Designing a minibinder against an acyl dehydratase

The target was an acyl dehydratase from Alphaproteobacteria.

Target sequence: MVPDDTLLFQYSALGFNSHRIHLDRAYARDVEGFPDLVVNGGLTTLLLTEHLRTAHGVSPSALKARYLAPLFCARPMTLSAEARADGWGLRAFDDAGRLAVDITVEA

Starting binder sequence: GLRISGRRGGLTLELVDVEGLSQEEAAKKAAEEVAKRRDELPPRDSFSAIVKFKDEDNEPNMVIAKFTIDENDKVSPKIIN

Co-folded model of the target and the binder:
């Protein structure tokens, strides 16, 4: 899936997250030195839990998120859910195939 | 300790020799280290960085934080994930 600036805006607005790295591309690039808008950590978590719900019918009761690298607007990410002995592993990979978010779910 | 790098994806501050941190504790610890090494960091009165740390399970984790330096050189962090 490819996150765009509309999605980042919608998530940021609903969560009252007004940080300019998610909303102001020129600021993110020219002031902070990021390659583009930074995807909200909470947005990636939401996308992963929604993937688990729609693909496998599972709603998590508890989760632990590890953020390993930033994800950026307009760059594809790959979402996966893997069943484990006592829950699920949710992972998001960046456009270079690097693991960016790793969530352990109890369900 | 702090390891500073400016790799692809932005300024990175990695906390070393410390473990078992929450996101808030990691941001506060990074701010303490920023205050000690101000001359190695952007000369602005605020900047953002990726903070890498070992979390409560002693596993790699990160947050993005904005550091604000006031007129008394006090460094305050804010998590901006």
């Amino acid at each position: 899936m490819v996150p765009d600036d509309t999605l980042l805006f919608q998530y940021s607005a609903l969560g009252f997250n007004s940080h300019r790295i998610h909303l102001d591309r020129a600021y993110a690039r020219d002031v902070e030195g990021f390659p583009d808008l930074v995807v909200n950590g909470g947005l990636t978590t939401l996308l992963l839990t929604e993937h688990l719900r729609t693909a496998h019918g599972v709603s998590p009761s508890a989760l632990k998120a590890r953020y390993l690298a930033p994800l950026f607007c307009a760059r594809p990410m790959t979402l996966s859910a893997e069943a484990r002995a006592d829950g699920w592993g949710l992972r998001a990979f960046d456009d270079a195939g690097r693991l960016a978010v790793d969530i352990t779910v109890e369900a | 300790g702090l390891r500073i790098s400016g790799r692809r994806g932005g300024l990175t501050l990695e906390l070393v020799d410390v473990e078992g941190l929450s996101q808030e504790e990691a941001a506060k610890k990074a701010a303490e280290e920023v205050a000690k090494r101000r001359d190695e960091l952007p000369p602005r009165d605020s900047f953002s960085a990726i903070v890498k740390f070992k979390d409560e399970d002693n596993e790699p984790n990160m947050v993005i934080a904005k550091f604000t330096i006031d007129e008394n050189d006090k460094v305050s962090p804010k998590i901006i994930n």

All structures and binding outcomes described here were predicted by computation, and none was measured.

Trial 1. E59Q, P60Q and I64W together scored far below the starting design, which remained the reference. In the binder's fourth strand, Glu59 had rested against target Arg66, Pro60 had made a backbone hydrogen bond to it, and Ile64 had grazed target Ile21, Phe34 and Val38. The edited binder could not be placed reliably. Tryptophan may have been too bulky, but the other edits could equally have been responsible.

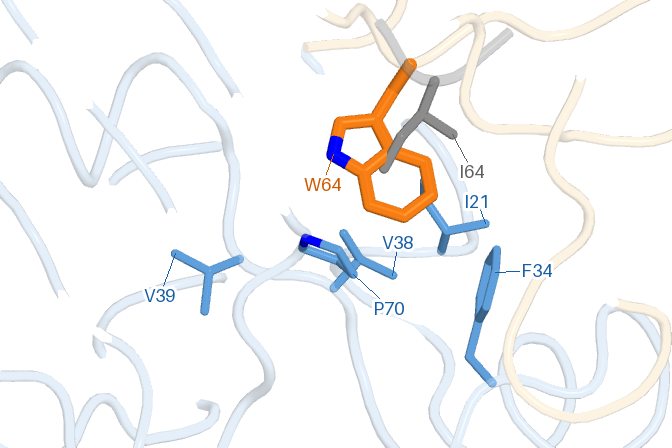
I64W near target Ile21, Phe34, Val38 and Pro70, with the old side chain gray, the new one orange and target residues blue. The close-ups each come from a single predicted structure, whose polar contacts are dashed; some don't hold up in repeat predictions, and the text doesn't count them.

Trial 2. D55E, E59K and P60F were expected to reduce affinity and were dropped. Binder Glu55 kept the salt bridge to target Lys64, and Lys59 and Phe60 preserved the contacts with target Arg66. However, binder Asp57 lost its own bridge to that lysine. This loss, or a positive charge placed beside an arginine, could explain the decline.

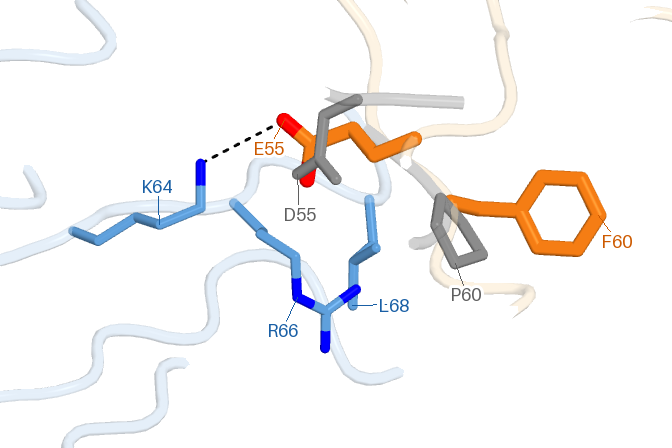
P60F and D55E with target Lys64, Arg66 and Leu68.

Trial 3. K78V and I79F, in the fifth strand, were predicted to be tolerated, scoring about level with the reference, which was retained. Binder Lys78 had lain against target His19, whereas Val78 only brushed it, as did both isoleucine and phenylalanine at 79. Binder Ile80 traded its backbone hydrogen bond to target His22 for packing against that residue.

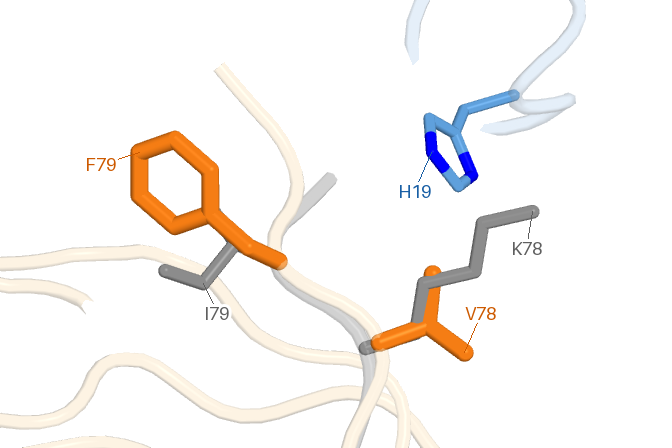
K78V and I79F beside target His19.

Trial 4. R44W, I50L and I80S were expected to enhance affinity, and this design became the reference. Binder Arg44 had bonded to the backbone of target Val31 and paired with Glu32. Trp44 made no lasting contact, but binder Arg8 took over the Val31 bond and Gly9 joined Glu32 backbone to backbone. Leu50, in the third strand, kept target Pro70 but let go of Phe34. In the terminal loop, Ser80 gave up packing against target Ile21 and hydrogen-bonded to His22, while binder Asn81 gained a main-chain bond to target Gly42. The new backbone bonds may have outweighed the lost packing, though no single edit could be credited.

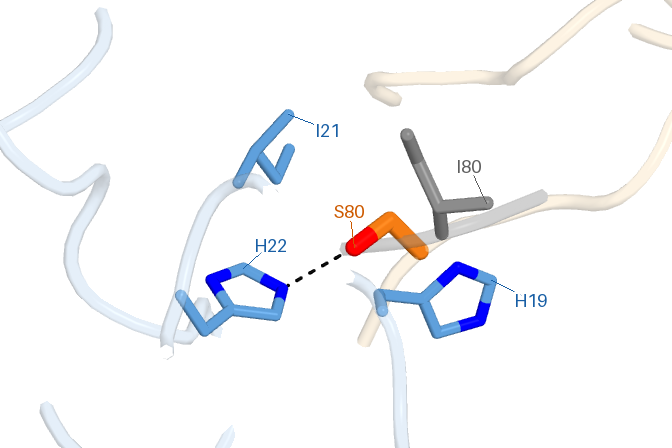
I80S with target His19, Ile21 and His22.

Trial 5. Q23M with I64K was predicted to be severely damaging, and the reference stood. Binder Gln23, in the first helix, had only skimmed target Tyr67, and Ile64 had sat lightly against target Ile21, Val38 and Pro70. No dependable binding mode emerged. A charge would be poorly accommodated among those nonpolar groups, so this trial and the first suggested that position 64 suited a modest hydrophobic residue.

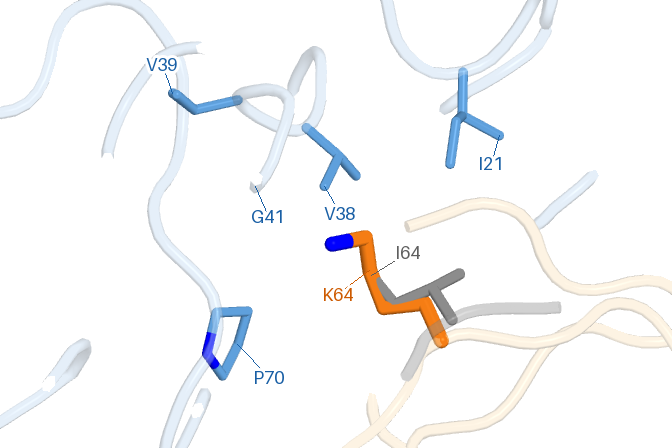
I64K near target Ile21, Val38 and Pro70.

Trial 6. The combination of K66R, I79L and S80D scored below the reference and was set aside. Binder Arg66 leaned on target His19, where the lysine had grazed Tyr27, and Leu79 lost its slight touch on His19. Asp80 hydrogen-bonded to target Asn17 and His22 and nestled against His19, Ile21 and His22. These richer contacts did not explain the outcome, although partly burying a carboxylate can be costly.

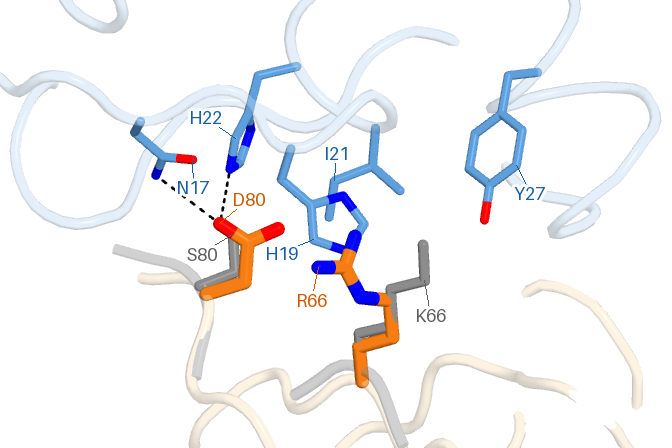
S80D and K66R with target Asn17, His19, Ile21, His22 and Tyr27.

Trial 7. M62I, K78T and S80I were expected to hurt considerably and were not kept. Binder Met62 had paired its backbone with target Tyr67 and stretched along Tyr67, Leu68 and Ala69. The shorter, branched isoleucine kept the pairing but missed Ala69. Thr78, like the lysine in the reference, had no steady partner. Restoring Ile80 recovered packing with target Ile21, while binder Asn81 lost its bond to Gly42, undoing a gain from trial 4.

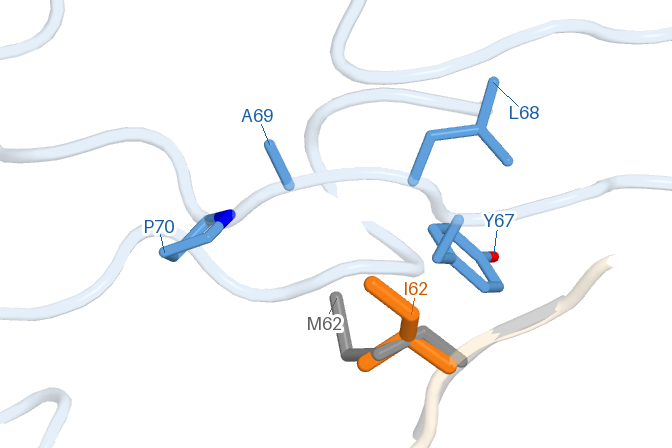
M62I along target Tyr67, Leu68, Ala69 and Pro70.

Trial 8. F47M and L50M, both in the third strand, scored far below the reference and were discarded. Binder residue 47 still just reached target Glu32, and residue 50 still rested on target Pro70, so the contacts offered no explanation. The flexible methionines may have supported the binder's own sheet less well.

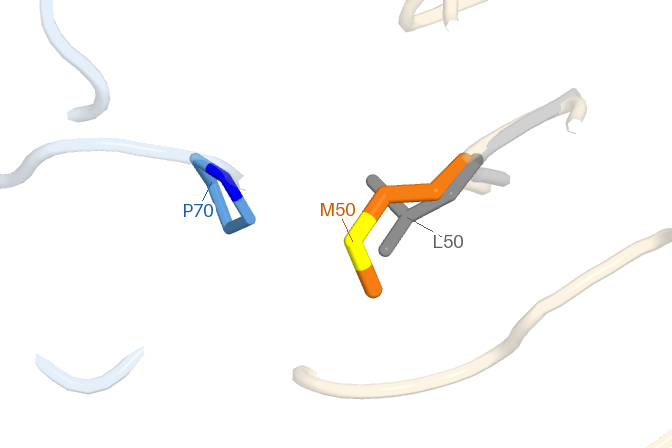
L50M beside target Pro70.

Trial 9. P60N, K66R and K78R were expected to reduce affinity sharply, leaving the reference in place. Binder Asn60 retained the backbone bond to target Arg66, the new arginine at 66 stayed marginal to target Tyr27, and Arg78 gained packing against target His19. No contact loss accounted for the result. Proline restricts the backbone, and its removal may have loosened the strand, as it may have in trials 1 and 2.

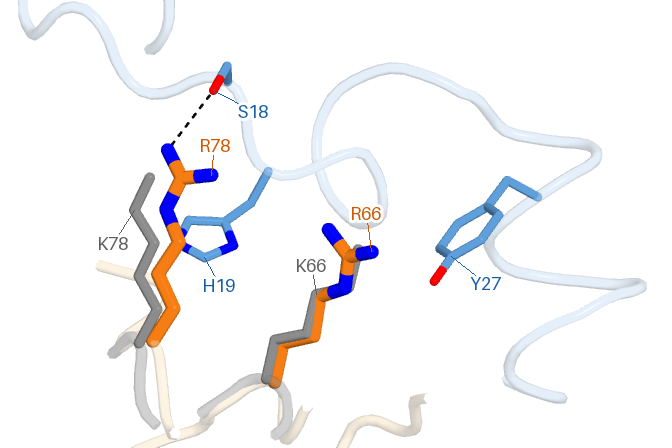
K66R and K78R near target Ser18, His19 and Tyr27.

Trial 10. G9V and Q23E were predicted to be highly damaging and went no further. In its loop, binder Gly9 had formed a main-chain hydrogen bond with target Glu32; valine lost this and lay against target Gly33 instead. Glu23 remained at the fringe of target Tyr67. The backbone bond plausibly depended on the close approach or conformation that glycine allows.

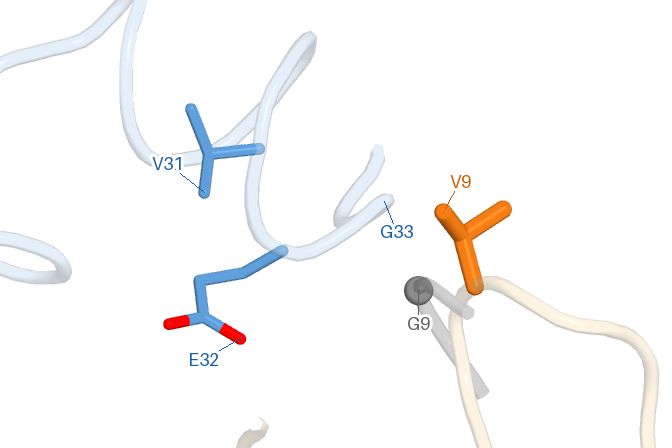
G9V near target Val31, Glu32 and Gly33, with the old binder laid onto the new pose.

Trial 11. R8M and P60K were expected to hurt substantially, so the reference was unchanged. Binder Arg8 had hydrogen-bonded to the backbone of target Val31, which a methionine side chain cannot do, and Met8 merely brushed Gly33. The neighboring bond from binder Gly9 to target Glu32 also vanished. Lys60 kept its backbone bond to target Arg66, and binder Ile64 settled against target Ile21. Either the detached loop or the missing proline could have mattered.

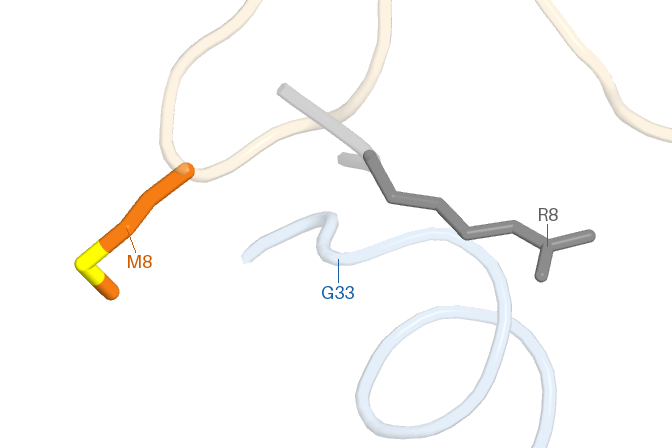
R8M near target Gly33, with the old binder laid onto the new pose.

Trial 12. With M62F and I79V, the design scored far below the reference and was rejected. Binder Phe62 kept all of methionine's contacts and added target Pro70, while Val79 slipped away from target His19 and binder Lys66 moved against it. The contacts did little to explain so large a drop. Perhaps an unbranched, flexible chain at 62 fitted the target strand better than either a ring or isoleucine.

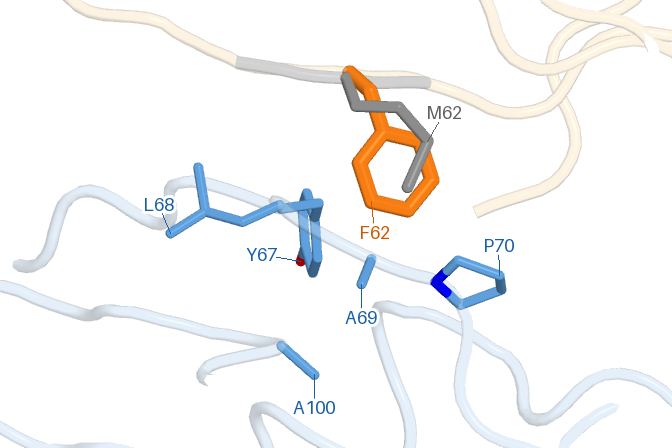
M62F with target Tyr67, Leu68, Ala69 and Pro70.

Trial 13. S48G and K78E were expected to weaken affinity greatly and were not carried forward. Binder Ser48, in the third strand, had bonded to target Glu32 through both backbone and side chain, and glycine kept only the backbone bond. Glu78 found no stable partner, and binder Asn81 lost target Gly42. Glycine also tends to destabilize strands, which may have compounded these losses.

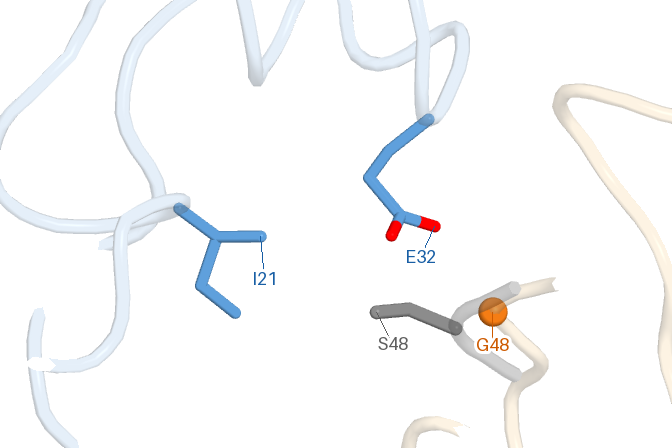
S48G near target Ile21 and Glu32.

Trial 14. S48T, K66E and S80V were predicted to be tolerated, with no clear change, and the reference was kept. Binder Thr48 preserved serine's hydrogen bonds and added packing against target Glu32 and Phe34. Glu66 bonded to target His19 but came close to the like-charged Glu32. Val80 touched target His19 and Ile21 and made a backbone bond to His22, while binder Asn81 exchanged target Gly42 for Asn17. Gains and losses seemed to cancel.

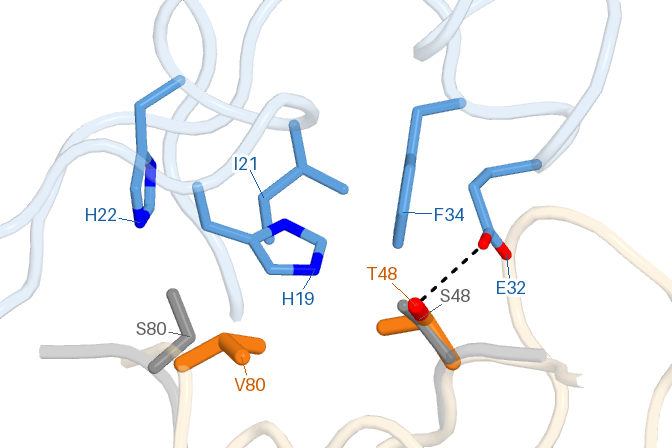
S48T and S80V with target His19, Ile21, His22, Glu32 and Phe34.

Trial 15. D55S with M62E was predicted to be very damaging and was abandoned. The model found no convincing arrangement for the complex. Serine removed the charge that binder Asp55 had offered target Lys64, and glutamate put a charge where Met62 had covered target Tyr67, Leu68 and Ala69. Either change was a plausible cause.

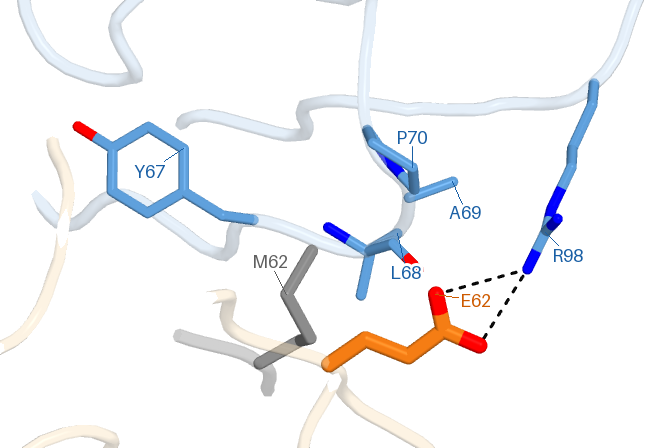
M62E near target Tyr67, Leu68, Ala69 and Pro70.

Trial 16. G9N, S48G and E59Q scored far below the reference, which stayed. Binder Asn9 and Gly48 both lost their hydrogen bonds to target Glu32, and Arg8 released target Val31. Gln59 still lay against target Arg66 but lacked the salt bridge that glutamate made in the reference. Binder Glu56 replaced Asp57 at target Lys64. New packing by binder Leu50 on target Phe34 and Met62 on Pro70 apparently could not compensate.

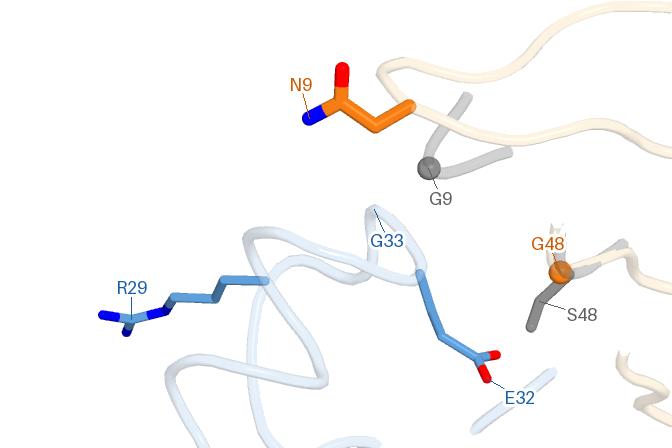
G9N and S48G near target Arg29, Glu32 and Gly33, with the old binder laid onto the new pose.

Trial 17. K52T, D57A and I79K were expected to hurt badly and were left behind. Threonine removed a possible repulsion between binder Lys52 and target Arg98. However, alanine removed the carboxylate that Asp57 had offered target Lys64, and Lys79 put a charge where isoleucine had grazed target His19. The binder's position became too uncertain to assign new contacts.

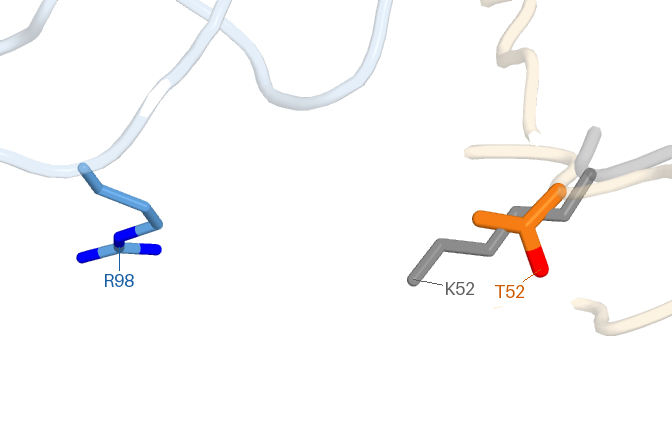
K52T near target Arg98.

Trial 18. D57A and K66T were expected to reduce affinity markedly, and the reference held. Binder Ala57, in the loop before the fourth strand, could not form the salt bridge to target Lys64. Thr66 only exchanged a faint contact with target Tyr27 for one with His19. The missing bridge was the likelier cause, consistent with trials 2, 16 and 17, although D57A was never tested alone.

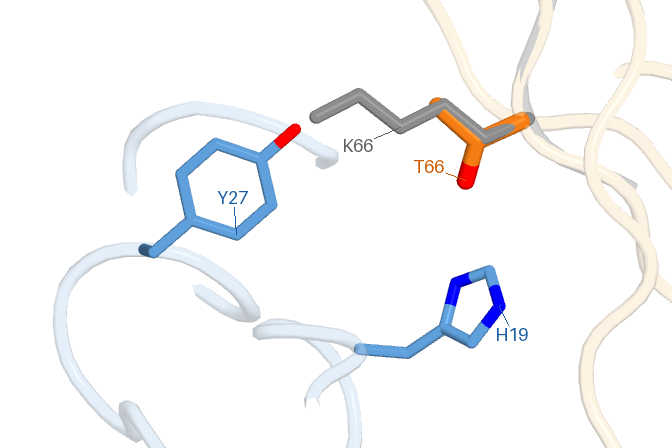
K66T near target His19 and Tyr27.

Trial 19. S48N and K78R were predicted to be advantageous, and this design became the reference. Binder Asn48 gave up serine's side-chain bond to target Glu32 but kept the backbone bond and fitted against Ile21, Glu32 and Phe34. Arg78 lay against target His19 and hydrogen-bonded to it, where lysine had made no steady contact. Binder Ser80 also gained a bond to target Asn17. K78R had been part of the much poorer design in trial 9, so its value probably depended on the accompanying edits.

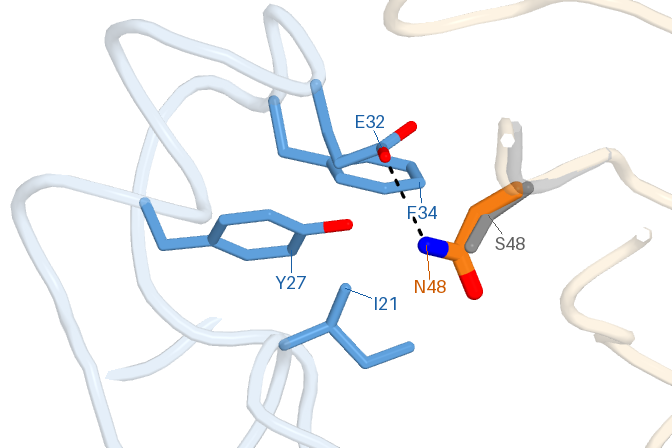
S48N with target Ile21, Tyr27, Glu32 and Phe34.

The design from trial 19 was the best overall. It carried R44W, S48N, I50L, K78R and I80S, and scored far above the start, with a confidently predicted interface.

Final binder sequence: GLRISGRRGGLTLELVDVEGLSQEEAAKKAAEEVAKRRDELPPWDSFNALVKFKDEDNEPNMVIAKFTIDENDKVSPRISN

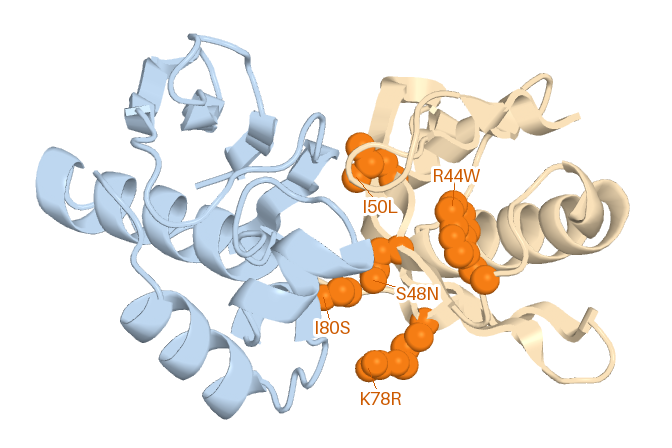
The final complex, with the target pale blue, the binder pale orange and side chains that differ from the start as orange spheres.

Because edits always came in groups, the preferences at individual positions remained inferences. Along target residues Lys64 to Pro70, the predictions favored a binder strand making backbone hydrogen bonds, with Pro60 and Asn61 beside target Arg66 and a flexible, nonpolar Met62 against Tyr67 and Ala69. They also favored acidic residues facing the target's basic ones (Asp55 and Asp57 for Lys64, Glu59 for Arg66) and medium-sized hydrophobic residues at binder positions 50 and 64.

Around target Val31, Glu32 and Phe34, the predictions favored Arg8 for hydrogen bonding and charge pairing, glycine at 9 for backbone contact, and a compact polar residue able to pack at 48, as asparagine did. Near target Asn17, His19 and His22, they favored hydrogen-bonding side chains, Arg78 and Ser80, with the backbone of binder Asn81 reaching target Gly41 and Gly42.

The changes to avoid, on these predictions, were replacing binder Arg8, Gly9, Pro60 or Met62, neutralizing its acidic residues at 55, 57 or 59, putting glycine at 48, and adding bulk or charge at 64. Extra side-chain contacts alone were a poor guide to predicted affinity.